# Recognizing a strand edge on an MmcQ/YjbR family protein

The exposed edge of a β-strand poses a two-part chemical problem: its backbone offers hydrogen bonds in a fixed geometry, while the side chains around it mix oily, polar and charged groups. Here that edge belongs to an MmcQ/YjbR family DNA-binding protein from Myxococcota, possibly a single domain of it, and its partner is a 92-residue minibinder.

Target: MTDDHLSALLALCEAGKKDKEGWFHLPEGRHLTLYAAFNGASLSVARIADVKRDGELVVARTVKGETYMLAISDLFAGAVEASPAQSRKAGFV

Starting binder: QLKKYKILKIEKKKEKDGILFIFYLENYELMLFFSKKGFFIKAKLIISDDASIENTEPKKAEINDETVDEFFYKFMSNAAEVLERQEKLKSQ

Predicted complex (target, then binder):
Amino acid sequence: MTDDHLSALLALCEAGKKDKEGWFHLPEGRHLTLYAAFNGASLSVARIADVKRDGELVVARTVKGETYMLAISDLFAGAVEASPAQSRKAGFV
Amino acid sequence: QLKKYKILKIEKKKEKDGILFIFYLENYELMLFFSKKGFFIKAKLIISDDASIENTEPKKAEINDETVDEFFYKFMSNAAEVLERQEKLKSQ
């Protein structure tokens, strides 16, 4: 994944400016899933709430507080998913 | 070979779309999905609530102990490399 691709994903998530420690904070309802390919398998990290770039690494922290270290060269896709909490009882009238 | 992976329990479930084998490991759950027609659909290792490792290579296979063990072993080998890469990257 290129730096431009990652920046486009962050913009789609409406991440805003990174904090003083370098973290982008993704708003609720704009969580990110990242996909990394490695040796014939893919790692998916879903419900990413915070993202930081650290050299060649993308550091992803999930809503549950788990942290994953992803080499940007391994990343091949990202998806922005709406939070189910935004659509909870609103679907029935 | 399977002694590397301490399998605590194995479940076989009939699903709407096929057959699911669930291997309960010490720290992980591994799922093997087969279609009703006996095709291997995918393997999925759940490592946490928010992270999983998948390998999706549809392949015609009979569902028996040998073929299930073959898919388990091959996928766990690949998944172990993904987990080792995570540990390596964390130590940088």

All structures and binding changes described here are computed, and none has been checked by experiment.

Target residues are always labelled as such, and all others belong to the binder. Initially, D50, S52 and E54 pair their backbones with target A46, S44 and S42, while the binder's helix lies across target F38, L57 and M69. Each design is compared with the baseline, the best design up to that point.

## E54D and Q92V

Predicted affinity following E to D at position 54 and Q to V at position 92 turns out lower. The shorter D54 keeps its backbone bond to target S42, and terminal V92 gives up a faint touch on target L57. T56 gains bonds to target G40, so the contacts do not explain the decline.

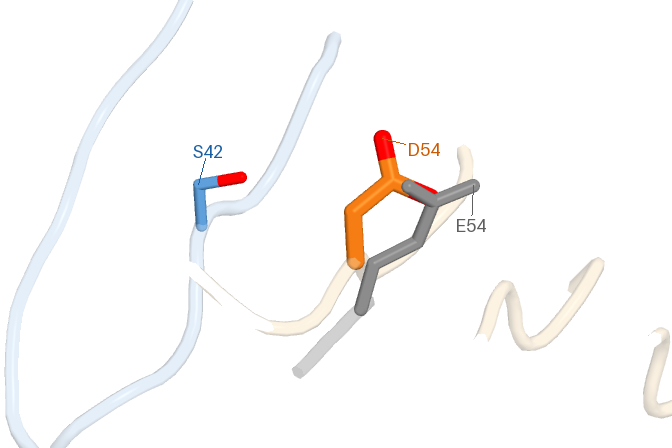
E54D beside target S42, with the old side chain gray, the new one orange and target residues blue. The close-ups each come from a single predicted structure, whose polar contacts are dashed; the text goes by what most predictions agree on, which may be fewer bonds.

## Q1D and S48G

With Q to D at position 1 and S to G at position 48, the binder is predicted to outperform the baseline. Residue 1 makes no lasting target contact in either form. At the strand's end, glycine gives up serine's hydrogen bonds to target E66 and Y68, but the backbones of D49 and D50 now bond to target E66. Glycine's flexibility may let this loop settle closer. Both mutations are carried forward.

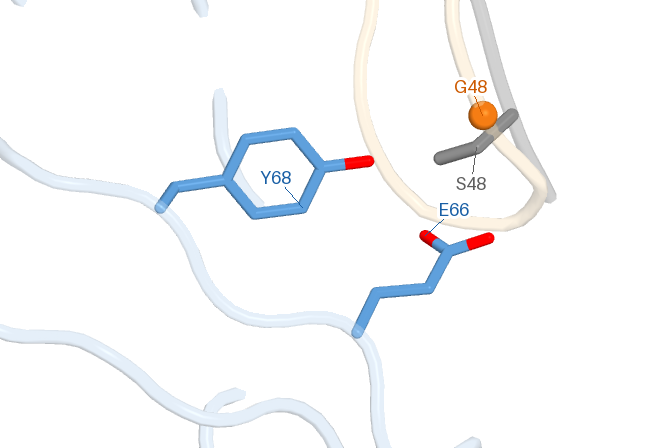
S48G with target E66 and Y68.

## I47S, D50E and Q86E

The variant with I to S at position 47, D to E at position 50 and Q to E at position 86 is expected to engage the target far less strongly than the baseline. No reliable bound arrangement emerges. D50 already lies near acidic target E66, and Q86 bonds to the backbone of target M69, so a longer acid and an added charge may both fit poorly.

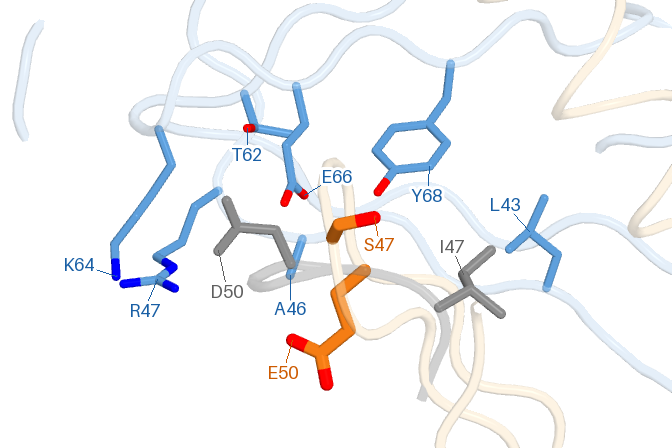
D50E and I47S, overlaid on the earlier pose, near target L43, R47, T62, E66 and Y68.

## I53V and E54V

Changing I to V at position 53 and E to V at position 54 hurts predicted binding greatly, leaving the binder's placement uncertain. In the baseline, I53 rests on target L43 and E54 pairs with target S42. Valine generally suits strands, but may be too short to replace that isoleucine.

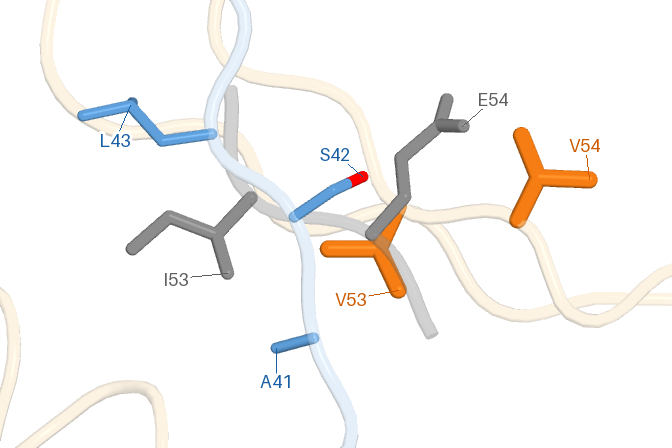
I53V and E54V, overlaid on the earlier pose, with target A41, S42 and L43.

## V82W and R85F

For V to W at position 82 and R to F at position 85, computed affinity falls. On the helix, W82 covers target F38 and L43 as valine does. F85 loses both the arginine's packing against target F38 and its salt bridge to target D74, a plausible cost since an aromatic ring supplies no positive charge.

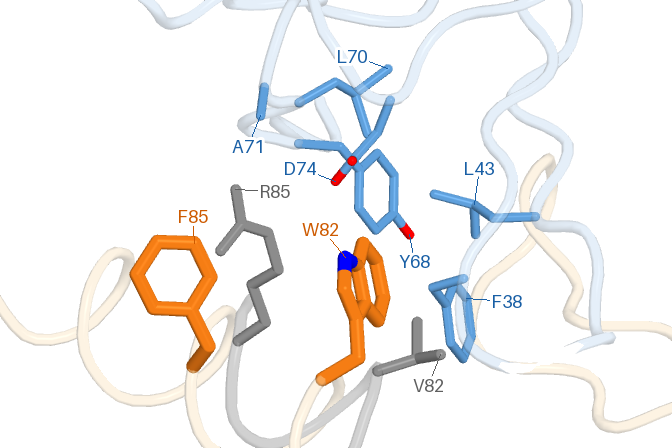
V82W and R85F near target F38, L43 and D74.

## D50I and I53L

According to the model, D to I at position 50 with I to L at position 53 likely diminishes binding sharply. The complex is no longer well defined. Isoleucine cannot reproduce aspartate's hydrogen bond to target T62, and leucine branches differently where I53 meets target L43. Either could matter.

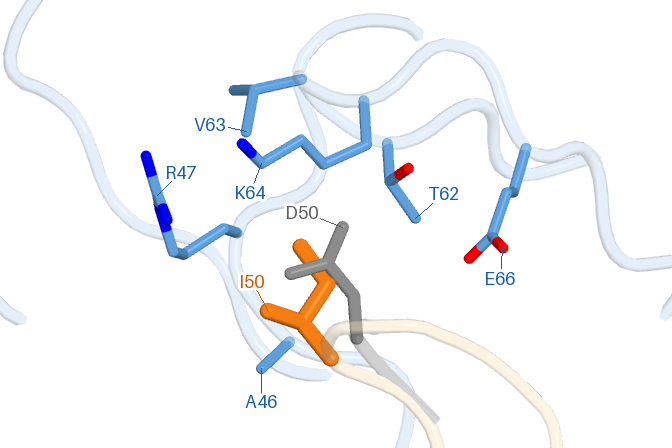
D50I among target A46, R47, T62, K64 and E66.

## A51Q, E54R and L89I

Predicted affinity after A to Q at position 51, E to R at position 54 and L to I at position 89 is far lower, with no dependable docking. Glutamine may crowd the spot where A51 meets target Y68. The other mutations reverse a charge on the pairing strand and reshape a helix residue that touches target L57 and M69.

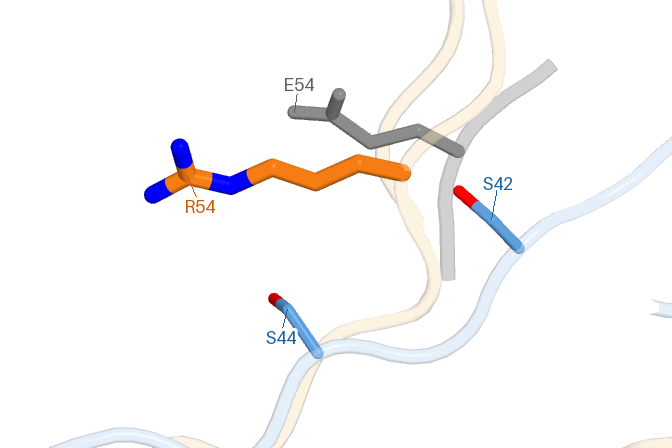
E54R, overlaid on the earlier pose, with target S42 and S44.

## T56H, E57N and N78Q

With T to H at position 56, E to N at position 57 and N to Q at position 78, the binder surpasses the baseline in the prediction. Residues 56 and 57 hold no stable target contact before or after. Whereas N78 merely rests on target G40, Q78 bonds to the backbone of target N39 and G40 and packs against target N39 and A41. E81 also engages target N39. The extra methylene probably brings the amide within reach of this loop. All three mutations join the baseline.

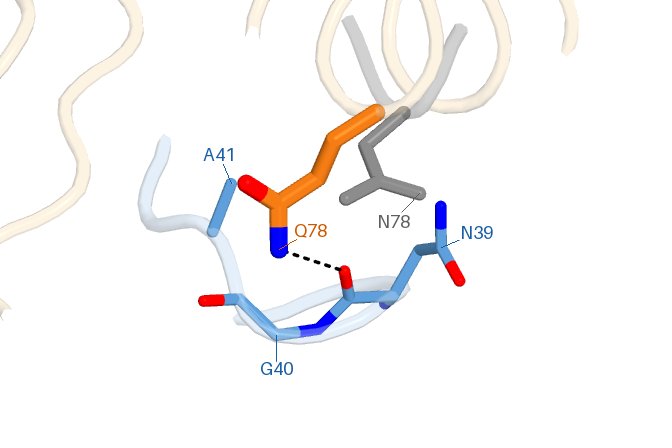
N78Q with target N39, G40 and A41.

## D49A, S52N and R85I

The variant carrying D to A at position 49, S to N at position 52 and R to I at position 85 is modelled as binding less strongly. A49 removes a negative charge near target E66 and touches target K64. However, N52 keeps only the backbone pairing with target S44, losing serine's additional hydrogen bond, and I85 reaches neither target F38 nor target D74. These losses seem to outweigh any electrostatic relief.

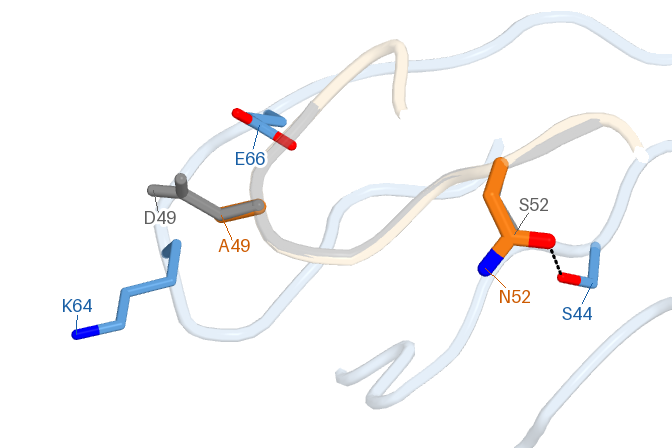
D49A and S52N with target S44, K64 and E66.

## E54H, Q78S and R85I

Changing E to H at position 54, Q to S at position 78 and R to I at position 85 weakens predicted binding. H54 keeps the strand pairing and adds a bond to target S44. But the short S78 only grazes target N39, E81 loses that residue too, and the salt bridge to target D74 disappears again. The cost probably lies along the helix.

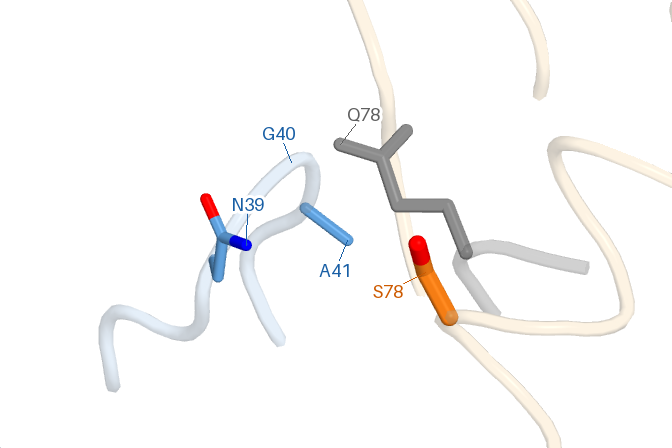
Q78S beside target N39, G40 and A41.

## I53L and E54L

For I to L at position 53 and E to L at position 54, expected affinity drops steeply, and the model cannot place the binder with confidence. Baseline I53 only brushes target A41, S42 and L43, and E54 binds through its backbone. Direct contacts explain little, so these side chains may instead support the strand's shape.

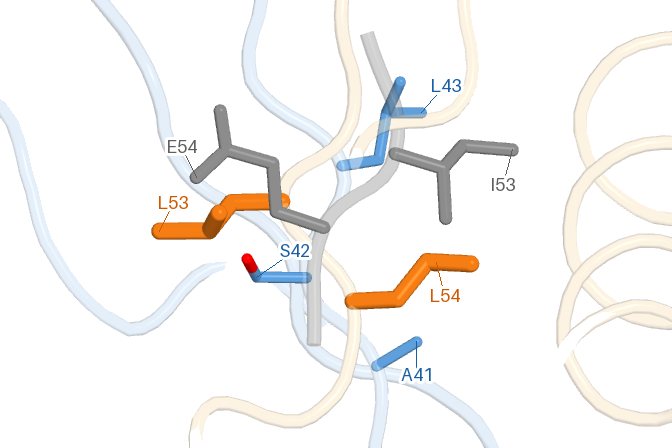
I53L and E54L, overlaid on the earlier pose, with target A41, S42 and L43.

## Q86L and K90A

The model suggests that Q to L at position 86 with K to A at position 90 likely enhances binding. L86 trades glutamine's backbone bond and packing at target M69 for contact with target L43, while A90 largely withdraws from target M69. Burying leucine against leucine may be worth more than the lost contacts, though neither mutation is tested alone. Both are retained.

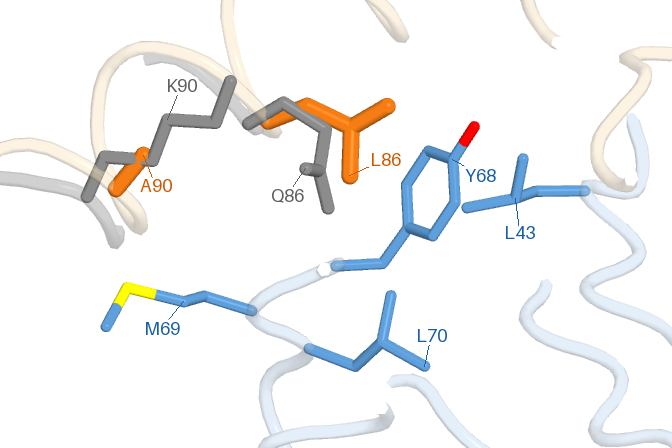
Q86L and K90A near target L43, Y68, M69 and L70.

## D50A and V82A

Computed affinity following D to A at position 50 and V to A at position 82 is about unchanged. A50 keeps the backbone pairing with target A46 but loses the bond to target T62 and the salt bridge to target R47. D49 takes over that bridge, and the repulsion from target E66 eases, which may compensate. A82 still touches target F38. The baseline stands.

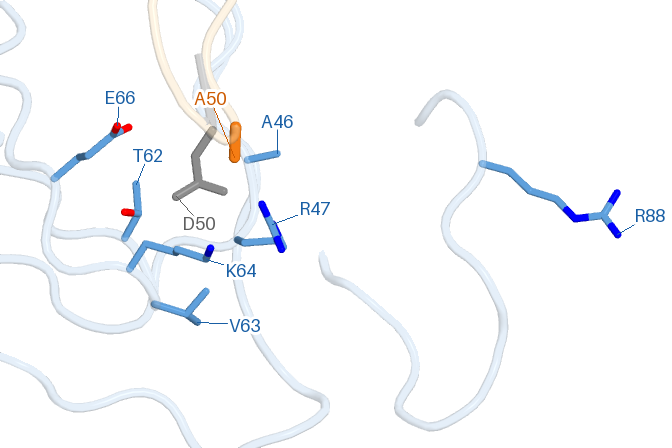
D50A among target A46, R47, T62, K64 and E66.

## K42R, D50S and L86N

With K to R at position 42, D to S at position 50 and L to N at position 86, the binder is predicted to underperform the baseline. R42 gains a contact with target F92. S50 retains target A46 but drops target R47 and T62, this time with no substitute salt bridge. N86 exchanges packing on target L43 for a bond to the backbone of target M69, consistent with a preference for a nonpolar residue there.

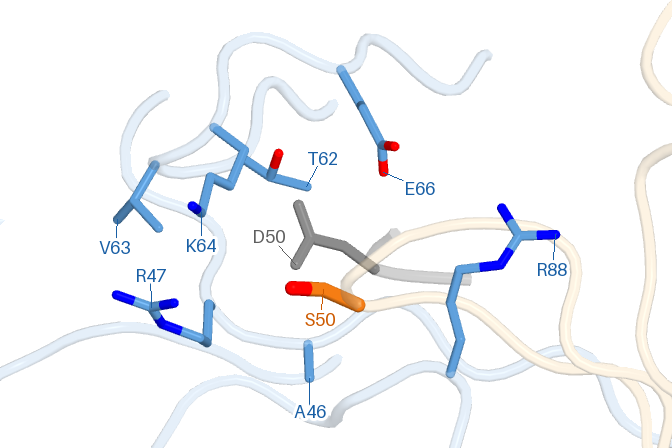
D50S among target A46, R47, T62, K64 and E66.

## D49S and A51G

The variant with D to S at position 49 and A to G at position 51 is expected to bind far more weakly, and its position on the target is unresolved. D49 ordinarily touches target K64 and bonds to target E66 through its backbone. Glycine removes the methyl group resting on target Y68 and may loosen the strand.

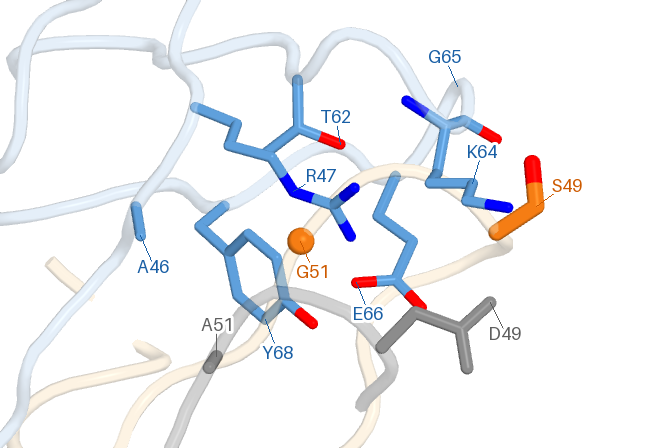
D49S and A51G, overlaid on the earlier pose, near target K64, E66 and Y68.

## K42L, N55H and H56F

Changing K to L at position 42, N to H at position 55 and H to F at position 56 severely harms predicted binding. No convincing complex forms. Of the original residues, only N55 even grazes the target, at target G40, so the contacts leave this result unexplained.

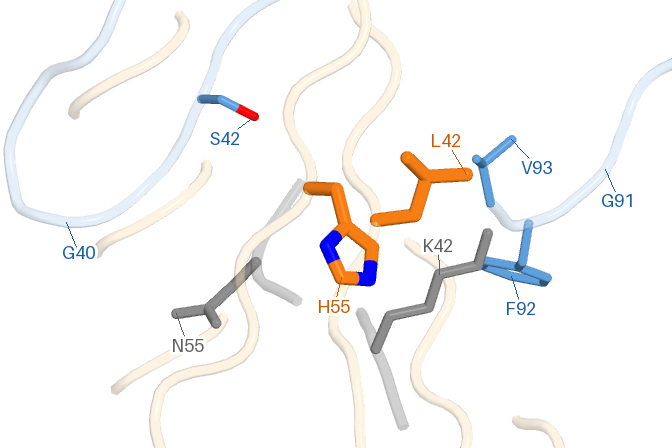
N55H and K42L, overlaid on the earlier pose, near target G40, S42 and F92.

## K42M and S52A

For K to M at position 42 and S to A at position 52, modelled affinity falls sharply and the docking becomes unreliable. K42 has no persistent target partner, whereas alanine removes the hydroxyl with which S52 bonds to target S44. That loss is a plausible cause, although every design altering K42 also fares worse.

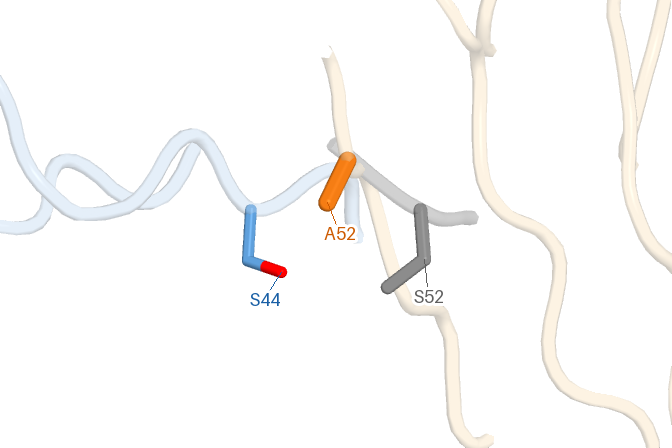
S52A, overlaid on the earlier pose, with target S44.

## What the target asks of a binder

The best design combines Q1D, S48G, T56H, E57N, N78Q, Q86L and K90A. It is predicted to bind far better than the starting binder, with a confidently modelled interface.

Final binder: DLKKYKILKIEKKKEKDGILFIFYLENYELMLFFSKKGFFIKAKLIIGDDASIENHNPKKAEINDETVDEFFYKFMSQAAEVLERLEKLASQ

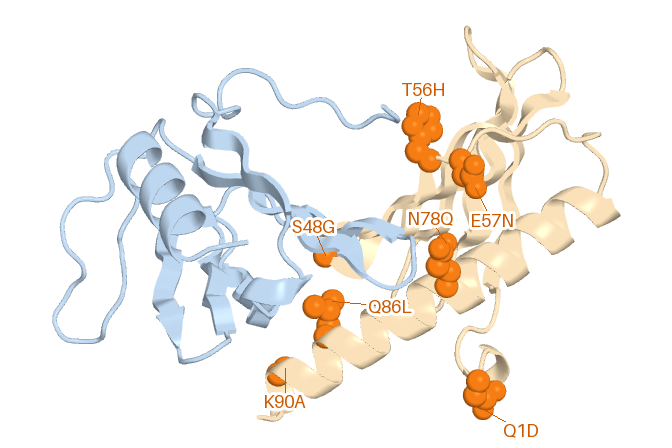
The final complex, with the target pale blue, the binder pale orange and side chains that differ from the start as orange spheres.

Because mutations come in groups, preferences at single positions remain inferences. The predictions favor backbone pairing from positions 50, 52 and 54 to target A46, S44 and S42, preceded by glycine at 48. They favor a methyl group at 51 against target Y68, a hydroxyl at 52 for target S44, and keeping I53 and E54. Aspartate suits position 50, although alanine is tolerated in a design where D49 bridges to target R47.

On the helix, they favor a long amide at 78 and glutamate at 81 for the loop around target N39, a small nonpolar residue at 82 on target F38, and arginine at 85 for target D74. Leucines at 86 and 89 cover target L43 and the patch formed by target L57, L70 and A71.

The changes to avoid, on these predictions, are hydrophobic replacements for R85, polar residues at 86, and substitutions along the pairing strand from 51 to 54, most of which accompany the loss of a well-defined complex.